# A nanobody against an Fe-S metabolism associated domain protein

The surface this nanobody covers is made mostly of helices and their connecting loops, with a strand at one edge. It belongs to the target, an Fe-S metabolism associated domain protein from Microbacteriaceae. All structures come from modeling, and every statement about binding is a prediction rather than a measurement.

Target: MEECQSPVFMFVEVVDGDVHVHAQAPAEAPTSRGFASILAQGLEGLPAEEVLAVPDDYPSTIGLDAAVSPLRMRGMTAMLGRVKRQVRERLAG

Starting nanobody: QVQLQESGGGLEQAGDSLRLSCAASGLGFPFRAVGWFRQAPGKEREFVAYITGFVGTTYYTNSVKGRFTISRDNAKNTVYLQMNSLKPEDTAVYYCARLSSTHSRNLVSVVDYWGQGTQVTVSS

Predicted complex (target, then binder):
């Protein structure tokens, strides 16, 4: 079964235990584009265990839920989840 | 933008204890390691201790090991330095700082935000 396409391109590397995040979001999604940039810059270079320790609901803790639609909030939470999932995959392999 | 504000400095006698606080605000604070640095008169700023974000791993310079304890409360966005068994050589301006990395042999060079500093003076 084919996976649904994501509106945000996310690629994660783990090099010597440190996480490197590459993210691109479409121009027509400026809120998602802004958060993808914040996420990538905020996580860049952190040890993998620190990235995995970020709460899954972190976007809500920085106050974005008052400024964005529920659909966009789910997208931001999913972006963080994708990063953490890729980190786990890199550590397992 | 990250902002860091130290408090708790003062004048103490050798052997006394003091607790410094660093209140932080801004995006990304819980992710990054926060450290304490100090600068004695006529000396360069030197590393004292750091604590990592959510995991909370700590590291100390040798001269303070066993005497100082760094901790953080992410709910209050605050990092603490408990300084026990103070010595006159601990006299310095203490700075709170956010670290972009913990892998450097020169941790000063990886500070991306500094606080304003708080004076600690320890008399014999």
């Amino acid at each position: 079964m084919e996976e649904c396409q994501s509106p945000v391109f996310m690629f994660v590397e783990v090099v010597d235990g440190d996480v490197h995040v590459h993210a691109q979001a479409p121009a027509e999604a400026p809120t998602s584009r802004g958060f993808a940039s914040i996420l990538a810059q905020g996580l860049e270079g952190l040890p993998a265990e620190e990235v995995l320790a970020v709460p899954d609901d972190y976007p809500s803790t920085i106050g974005l839920d008052a400024a964005v639609s529920p659909l966009r909030m789910r997208g931001m939470t999913a972006m963080l989840g994708r990063v953490k999932r890729q980190v786990r995959e890199r550590l397992a392999g | 933008q990250v902002q860091l504000q130290e408090s708790g400095g003062g004048l103490e006698q050798a052997g006394d204890s003091l607790r410094l606080s660093c209140a932080a605000s801004g995006l990304g604070f819980p992710f990054r390691a926060v450290g304490w640095f100090r600068q004695a008169p006529g000396k360069e700023r030197e590393f004292v201790a750091y604590i990592t974000g959510f995991v909370g791993t700590t590291y100390y310079t040798n001269s303070v090991k066993g005497r100082f304890t760094i901790s953080r409360d992410n709910a209050k966005n605050t990092v603490y330095l408990q300084m026990n068994s103070l010595k006159p050589e601990d006299t310095a301006v203490y700075y709170c700082a956010r670290l972009s990395s913990t892998h450097s042999r020169n941790l000063v060079s990886v500070v991306d935000y500094w606080g304003q500093g708080t004076q600690v003076t320890v008399s014999s």

Residues are numbered sequentially along each chain, not by an antibody scheme. Each step mutates the binder's working design, the best so far, and is compared with it.

## The binding loops and the acidic residues

### Step 1

Problem: The binder's Gly56 grazes target Glu50, and its His103 hydrogen-bonds to target Asp18. Is G56D with H103I expected to enhance or reduce affinity?

Solution: It is expected to reduce it greatly, so the starting design stays. The variant cannot be placed reliably. Aspartate may repel Glu50, and isoleucine cannot replace histidine's hydrogen bond.

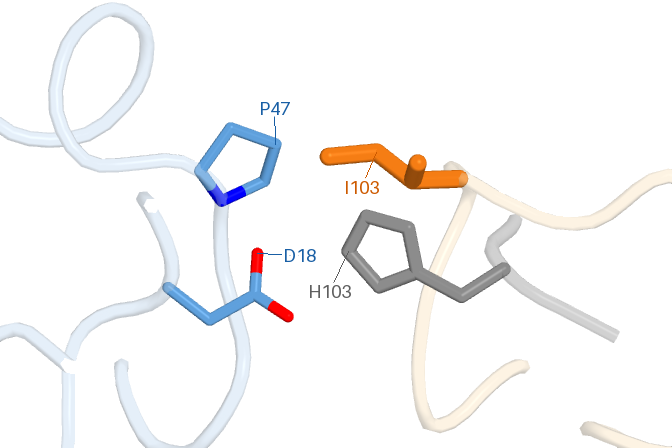
H103I beside target Asp18 and Pro47, with the old side chain gray, the new one orange and target residues blue. Dashes in these pictures mark polar contacts in a single prediction; a bond that most other predictions lack is treated as absent in the text.

### Step 2

Problem: The binder's Phe54 rests against target Ala53, Val54 and Pro55, and its Val55 against target Glu49 and Glu50. Both backbones hydrogen-bond to Glu50. After F54W and V55G, is binding more or less avid?

Solution: Apparently neither; predicted binding is about the same, and the working design stands. Tryptophan covers the same patch, while glycine gives up valine's packing. The backbone bonds survive, which may matter more.

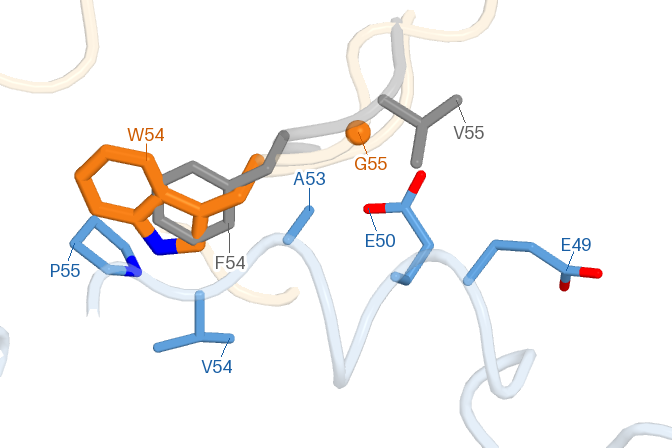
F54W and V55G with target Glu49, Glu50, Ala53, Val54 and Pro55.

### Step 3

Problem: The binder's Thr52 hydrogen-bonds to target Glu50, while Phe54 covers target Ala53, Val54 and Pro55. What is the effect of T52N with F54V?

Solution: Negative, by prediction, and the pair is dropped. No dependable complex emerges. Valine may be too short for the patch, or asparagine poorly placed for Glu50.

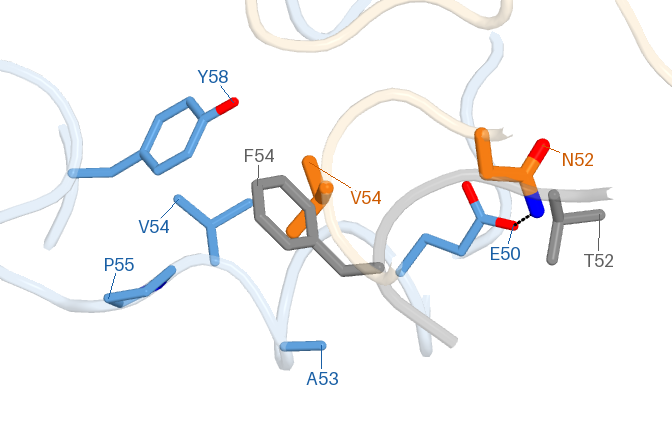
F54V and T52N with target Glu50, Ala53, Val54, Pro55 and Tyr58.

### Step 4

Problem: The binder's Arg32 hydrogen-bonds to the backbone of target Gln41, Gly42 and Glu44 and leans on Leu46. Phe54 covers its usual patch. Is the R32E, F54L variant worth pursuing?

Solution: No, it is predicted to bind far worse, with its position left uncertain. Glutamate cannot donate hydrogen bonds to backbone carbonyls, and leucine lacks a flat ring. Either could be responsible.

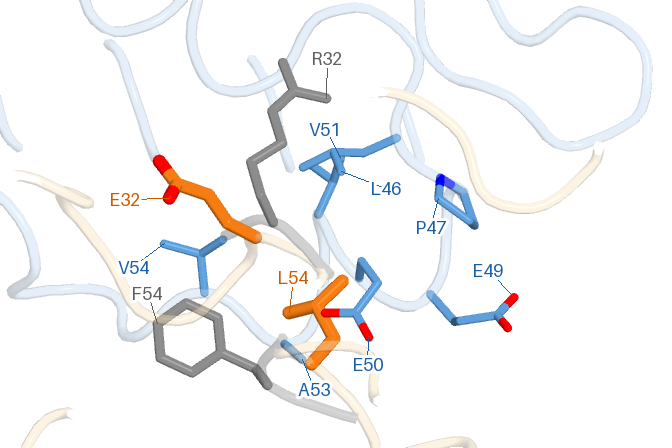
F54L and R32E laid onto the earlier design's pose, near target Leu46, Glu50, Ala53 and Val54.

### Step 5

Problem: The binder's Gly28 has no lasting target contact, and His103 bonds to target Asp18. Is G28L with H103R expected to enhance or reduce affinity?

Solution: It is expected to enhance it, and both mutations join the working design. Leu28 lies against target Ile38, Gln41 and Gly42. Arg103 forms a salt bridge with target Asp18 and bonds to Asp16's backbone, while the binder's Leu27 gains a backbone bond to target Tyr58. Added nonpolar burial and charge pairing could both contribute.

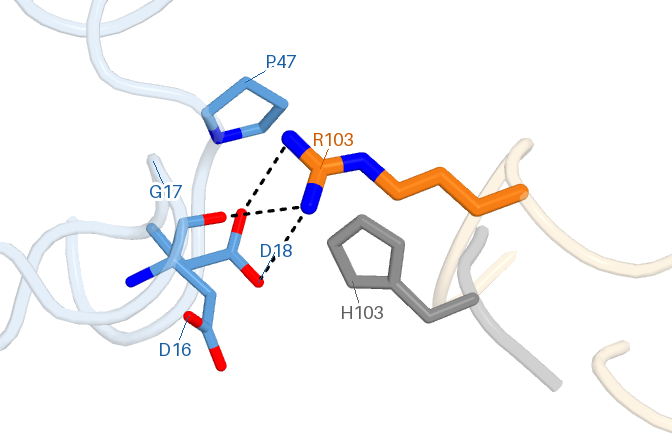
H103R with target Asp16, Gly17, Asp18 and Pro47.

### Step 6

Problem: The binder's Phe54 now touches target Ala53, Val54, Pro55 and Tyr58, and Arg103 engages target Asp16 and Asp18. After F54Y and R103K, is binding more or less avid?

Solution: More avid, the model suggests, so both are carried forward. Lysine keeps arginine's interactions. Tyrosine keeps the patch and the backbone bond to target Glu50, but leaves Tyr58. These contacts do not explain the gain.

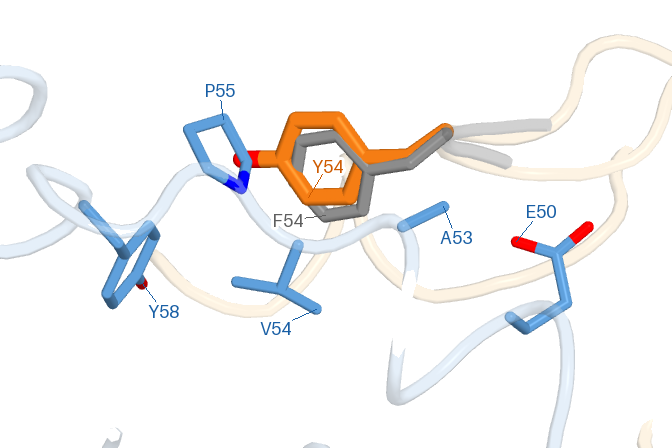
F54Y with target Glu50, Ala53, Val54, Pro55 and Tyr58.

## CDR1, CDR2 and the helical face

### Step 7

Problem: The binder's Leu27 touches target Ile38 and Ile62 and bonds to Tyr58. Its Phe31 sits among target Gly42, Leu43, Val54 and Tyr58. What is the effect of L27H with F31T?

Solution: Neutral, as modeled, and neither is kept. His27 retains only Ile62. Thr31 bonds to Gly42's backbone and touches target Leu46 and Tyr58. Elsewhere, the binder's Pro30 and Tyr54 gain contacts as Leu28 and Arg32 lose some, so the changes may cancel.

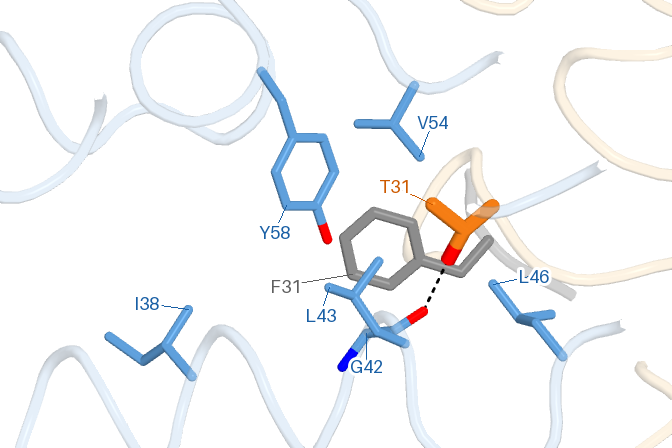
F31T with target Ile38, Gly42, Leu43, Leu46, Val54 and Tyr58.

### Step 8

Problem: The binder's Tyr54 covers target Ala53, Val54 and Pro55. Is Y54F alone worth pursuing?

Solution: No, its predicted binding is worse. Phenylalanine regains target Tyr58 and the binder's Phe31 reaches target Leu46, but Leu27 loses target Ile38. This isolates a preference for tyrosine, although no hydrogen bond from its hydroxyl to the target appears to account for it.

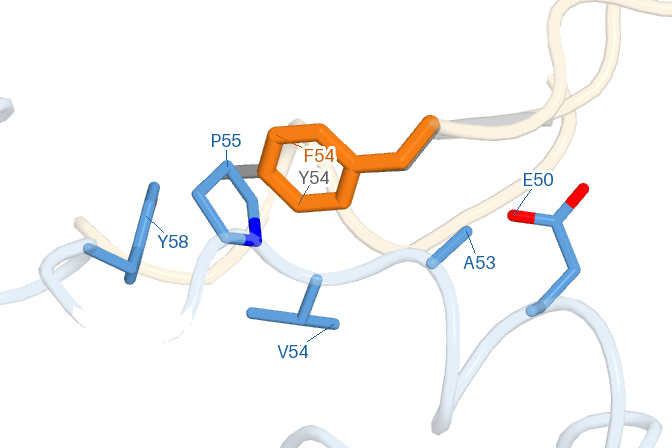
Y54F with target Glu50, Ala53, Val54, Pro55 and Tyr58.

### Step 9

Problem: The binder's Arg32 bonds to the backbone of target Gln41, Gly42 and Glu44, and Lys103 engages target Asp16 and Asp18. Is R32K with K103R expected to enhance or reduce affinity?

Solution: It is expected to do neither, leaving the working design unchanged. Lys32 holds Gln41 and Gly42 but loses target Glu44 and Leu46, while Arg103 reproduces lysine's contacts. A long, positive hydrogen-bond donor seems sufficient at each site.

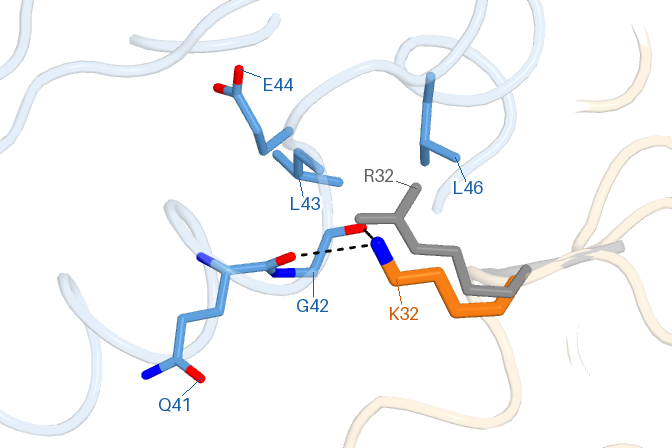
R32K with target Gln41, Gly42, Leu43, Glu44 and Leu46.

### Step 10

Problem: The binder's Gly53 brushes target Glu50, and Tyr54 covers target Ala53, Val54 and Pro55. After G53K and Y54M, is binding more or less avid?

Solution: Far less avid, by prediction, and the pair is discarded. The model finds no convincing arrangement. Lysine may not fit despite its complementary charge, and methionine removes the ring.

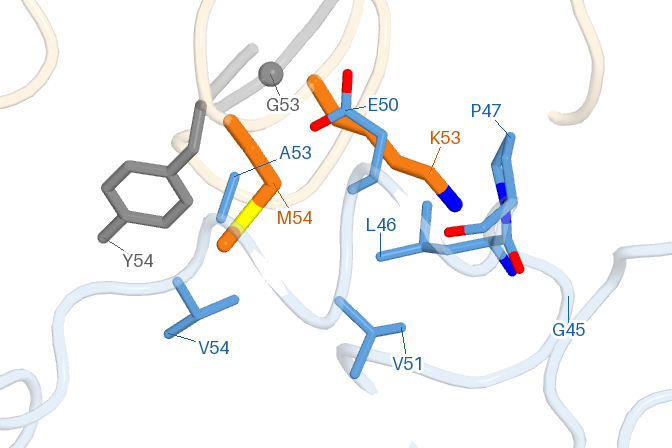
Y54M and G53K laid onto the earlier design's pose, near target Leu46, Glu50, Ala53 and Val54.

### Step 11

Problem: The binder's Pro30 makes no consistent target contact. What is the effect of P30V?

Solution: Positive, in the model, and Val30 enters the working design. It only grazes target Tyr58, which hardly explains the gain. Removing proline's backbone constraint might let CDR1 settle better.

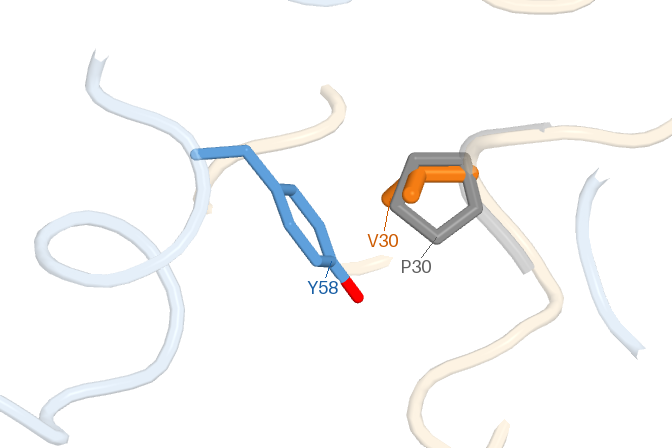
P30V beside target Tyr58.

### Step 12

Problem: The binder's Tyr54 lies over target Ala53, Val54 and Pro55, with its backbone bonded to Glu50. Is Y54R worth pursuing?

Solution: No, it is predicted to bind far worse, and its placement becomes unreliable. Despite the acidic neighbors, this patch is nonpolar and probably suits a ring better than a flexible, charged chain.

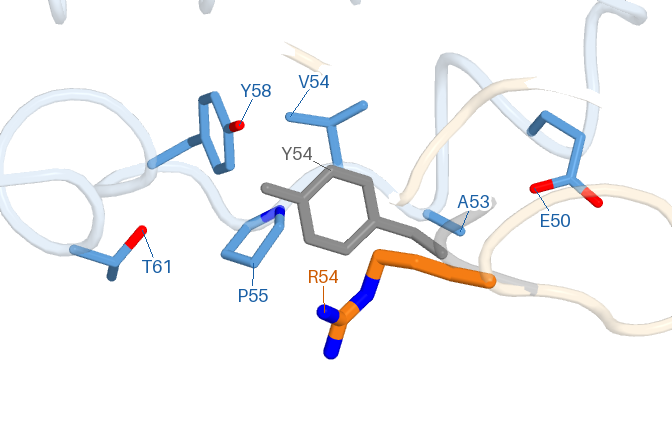
Y54R with target Glu50, Ala53, Val54, Pro55, Tyr58 and Thr61.

### Step 13

Problem: The binder's Phe31 contacts target Gly42, Leu43, Val54 and Tyr58. Is F31L expected to enhance or reduce affinity?

Solution: It is expected to reduce it sharply, so Phe31 stays. Leucine misses Leu43, and the binder's Leu27 loses target Ile38, though Val30 settles against Tyr58. Leucine may fill the site less well without offering the hydrogen bond threonine makes in step 7.

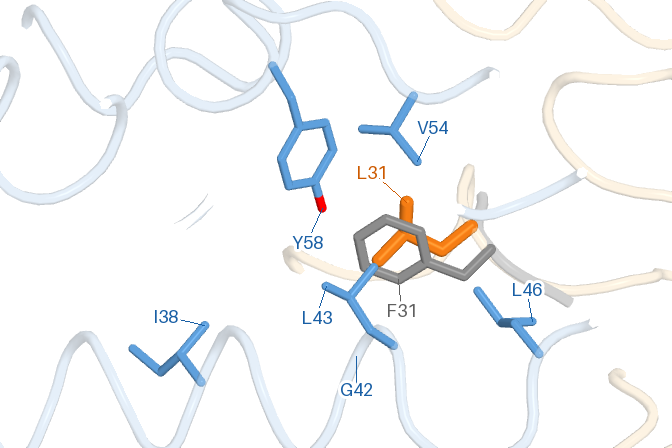
F31L with target Ile38, Gly42, Leu43, Leu46, Val54 and Tyr58.

### Step 14

Problem: The binder's Val55 rests against target Glu49 and Glu50 and bonds to Glu50 through its backbone. After V55Y, is binding more or less avid?

Solution: Much less avid, the prediction says, and valine remains. No trustworthy complex results. Since glycine is tolerated in step 2, excess bulk is a plausible cause.

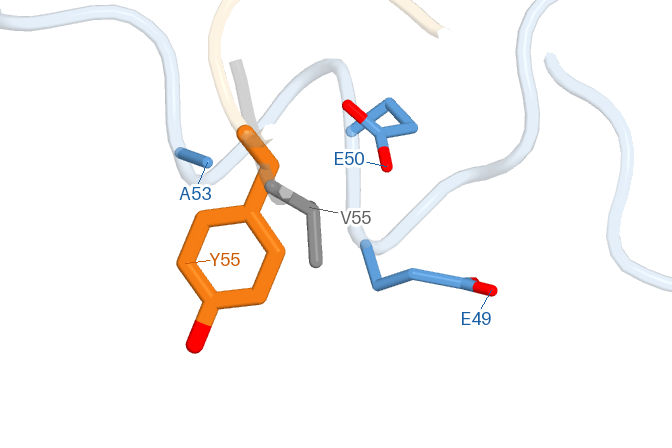
V55Y with target Glu49, Glu50 and Ala53.

### Step 15

Problem: The binder's Leu28 lies against target Ile38, Gln41 and Gly42, while Val55 bonds to target Glu50. What is the effect of L28Y with V55P?

Solution: Negative, as computed, so neither is adopted. Tyr28 keeps leucine's contacts and bonds to Gln41, but the binder's Arg32 loses its own bond there. The new proline touches target Ala53 and lacks a backbone NH. Both its bond and Tyr54's to Glu50 disappear, a likely cost even though the binder's Thr52 now presses against Glu50.

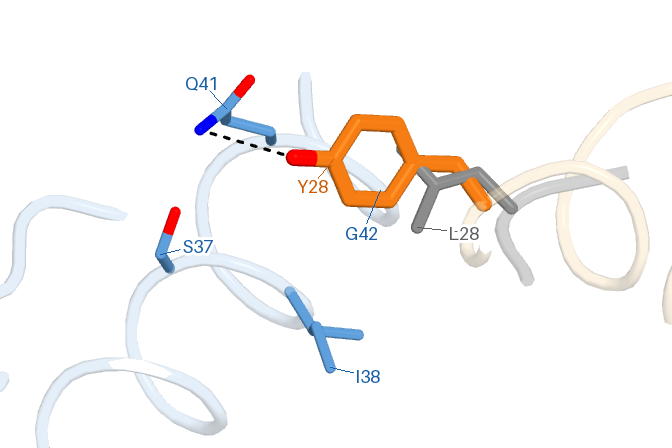
L28Y with target Ser37, Ile38, Gln41 and Gly42.

### Step 16

Problem: The binder's Thr52 hydrogen-bonds to target Glu50, which Gly53 lightly contacts. Is the T52L, G53S variant worth pursuing?

Solution: No, modeled binding is far worse. Ser53 adds a backbone bond to Glu50, but Leu52 merely rests against it, and the binder's Leu27 loses target Ile38 and Ile62. Replacing a hydroxyl with hydrocarbon beside a carboxylate probably hurts, though serine may share the blame.

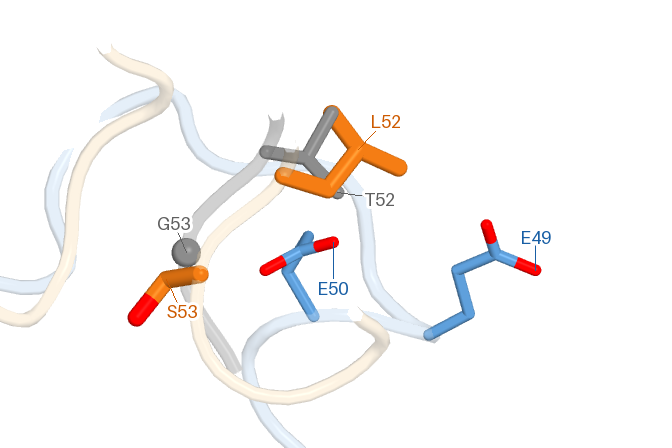
T52L and G53S with target Glu49 and Glu50.

### Step 17

Problem: The binder's Phe31 sits among target Gly42, Leu43, Val54 and Tyr58, and Lys103 engages target Asp16 and Asp18. Is F31L with K103H expected to enhance or reduce affinity?

Solution: It is expected to reduce it greatly, and both are rejected. Histidine retains only a hydrogen bond to Asp18. Leucine keeps all of phenylalanine's partners this time, and the binder's Val30 settles against Tyr58. F31L alone is already costly, so histidine's share is unclear.

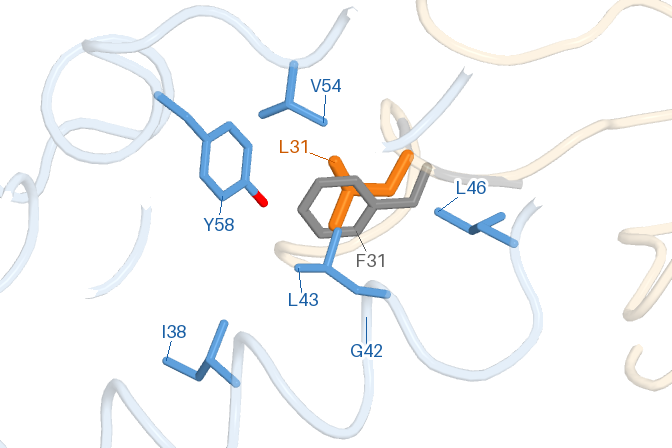
F31L with target Ile38, Gly42, Leu43, Leu46, Val54 and Tyr58.

## The whole interface

The best design comes from step 11 and carries G28L, P30V, F54Y and H103K. It is predicted to bind far better than the start, with a confidently modeled interface.

Final nanobody: QVQLQESGGGLEQAGDSLRLSCAASGLLFVFRAVGWFRQAPGKEREFVAYITGYVGTTYYTNSVKGRFTISRDNAKNTVYLQMNSLKPEDTAVYYCARLSSTKSRNLVSVVDYWGQGTQVTVSS

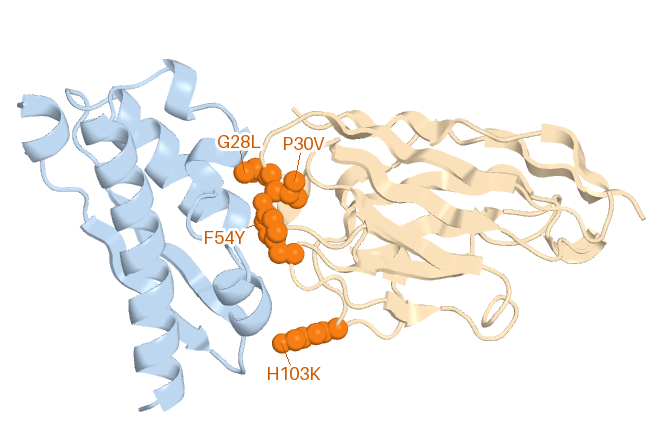
The final complex, with the target pale blue, the binder pale orange and side chains that differ from the start as orange spheres.

In the binder's CDR1, the predictions favor nonpolar cover for the target's helices: Leu27 and Leu28 around target Ile38, and Phe31 against target Gly42, Leu43, Val54 and Tyr58. Valine is preferred to proline at binder position 30. Position 32 suits arginine, or apparently lysine, donating hydrogen bonds to the target backbone near Gly42.

In CDR2, they favor an aromatic ring at binder position 54, with tyrosine ahead of phenylalanine, over target Ala53, Val54 and Pro55. Target Glu50 is held by the binder's Thr52 and the backbone at 54 and 55, with Gly53 alongside and a small side chain at 55. In CDR3, lysine or arginine at 103 pairs with target Asp18.

The predictions argue against leucine at binder position 31, arginine at 54 and tyrosine at 55. On weaker evidence from paired mutations, they also discourage acids at 32 or 56, replacing Thr52 or Gly53, nonaromatic residues at 54, proline at 55 and losing the positive charge at 103.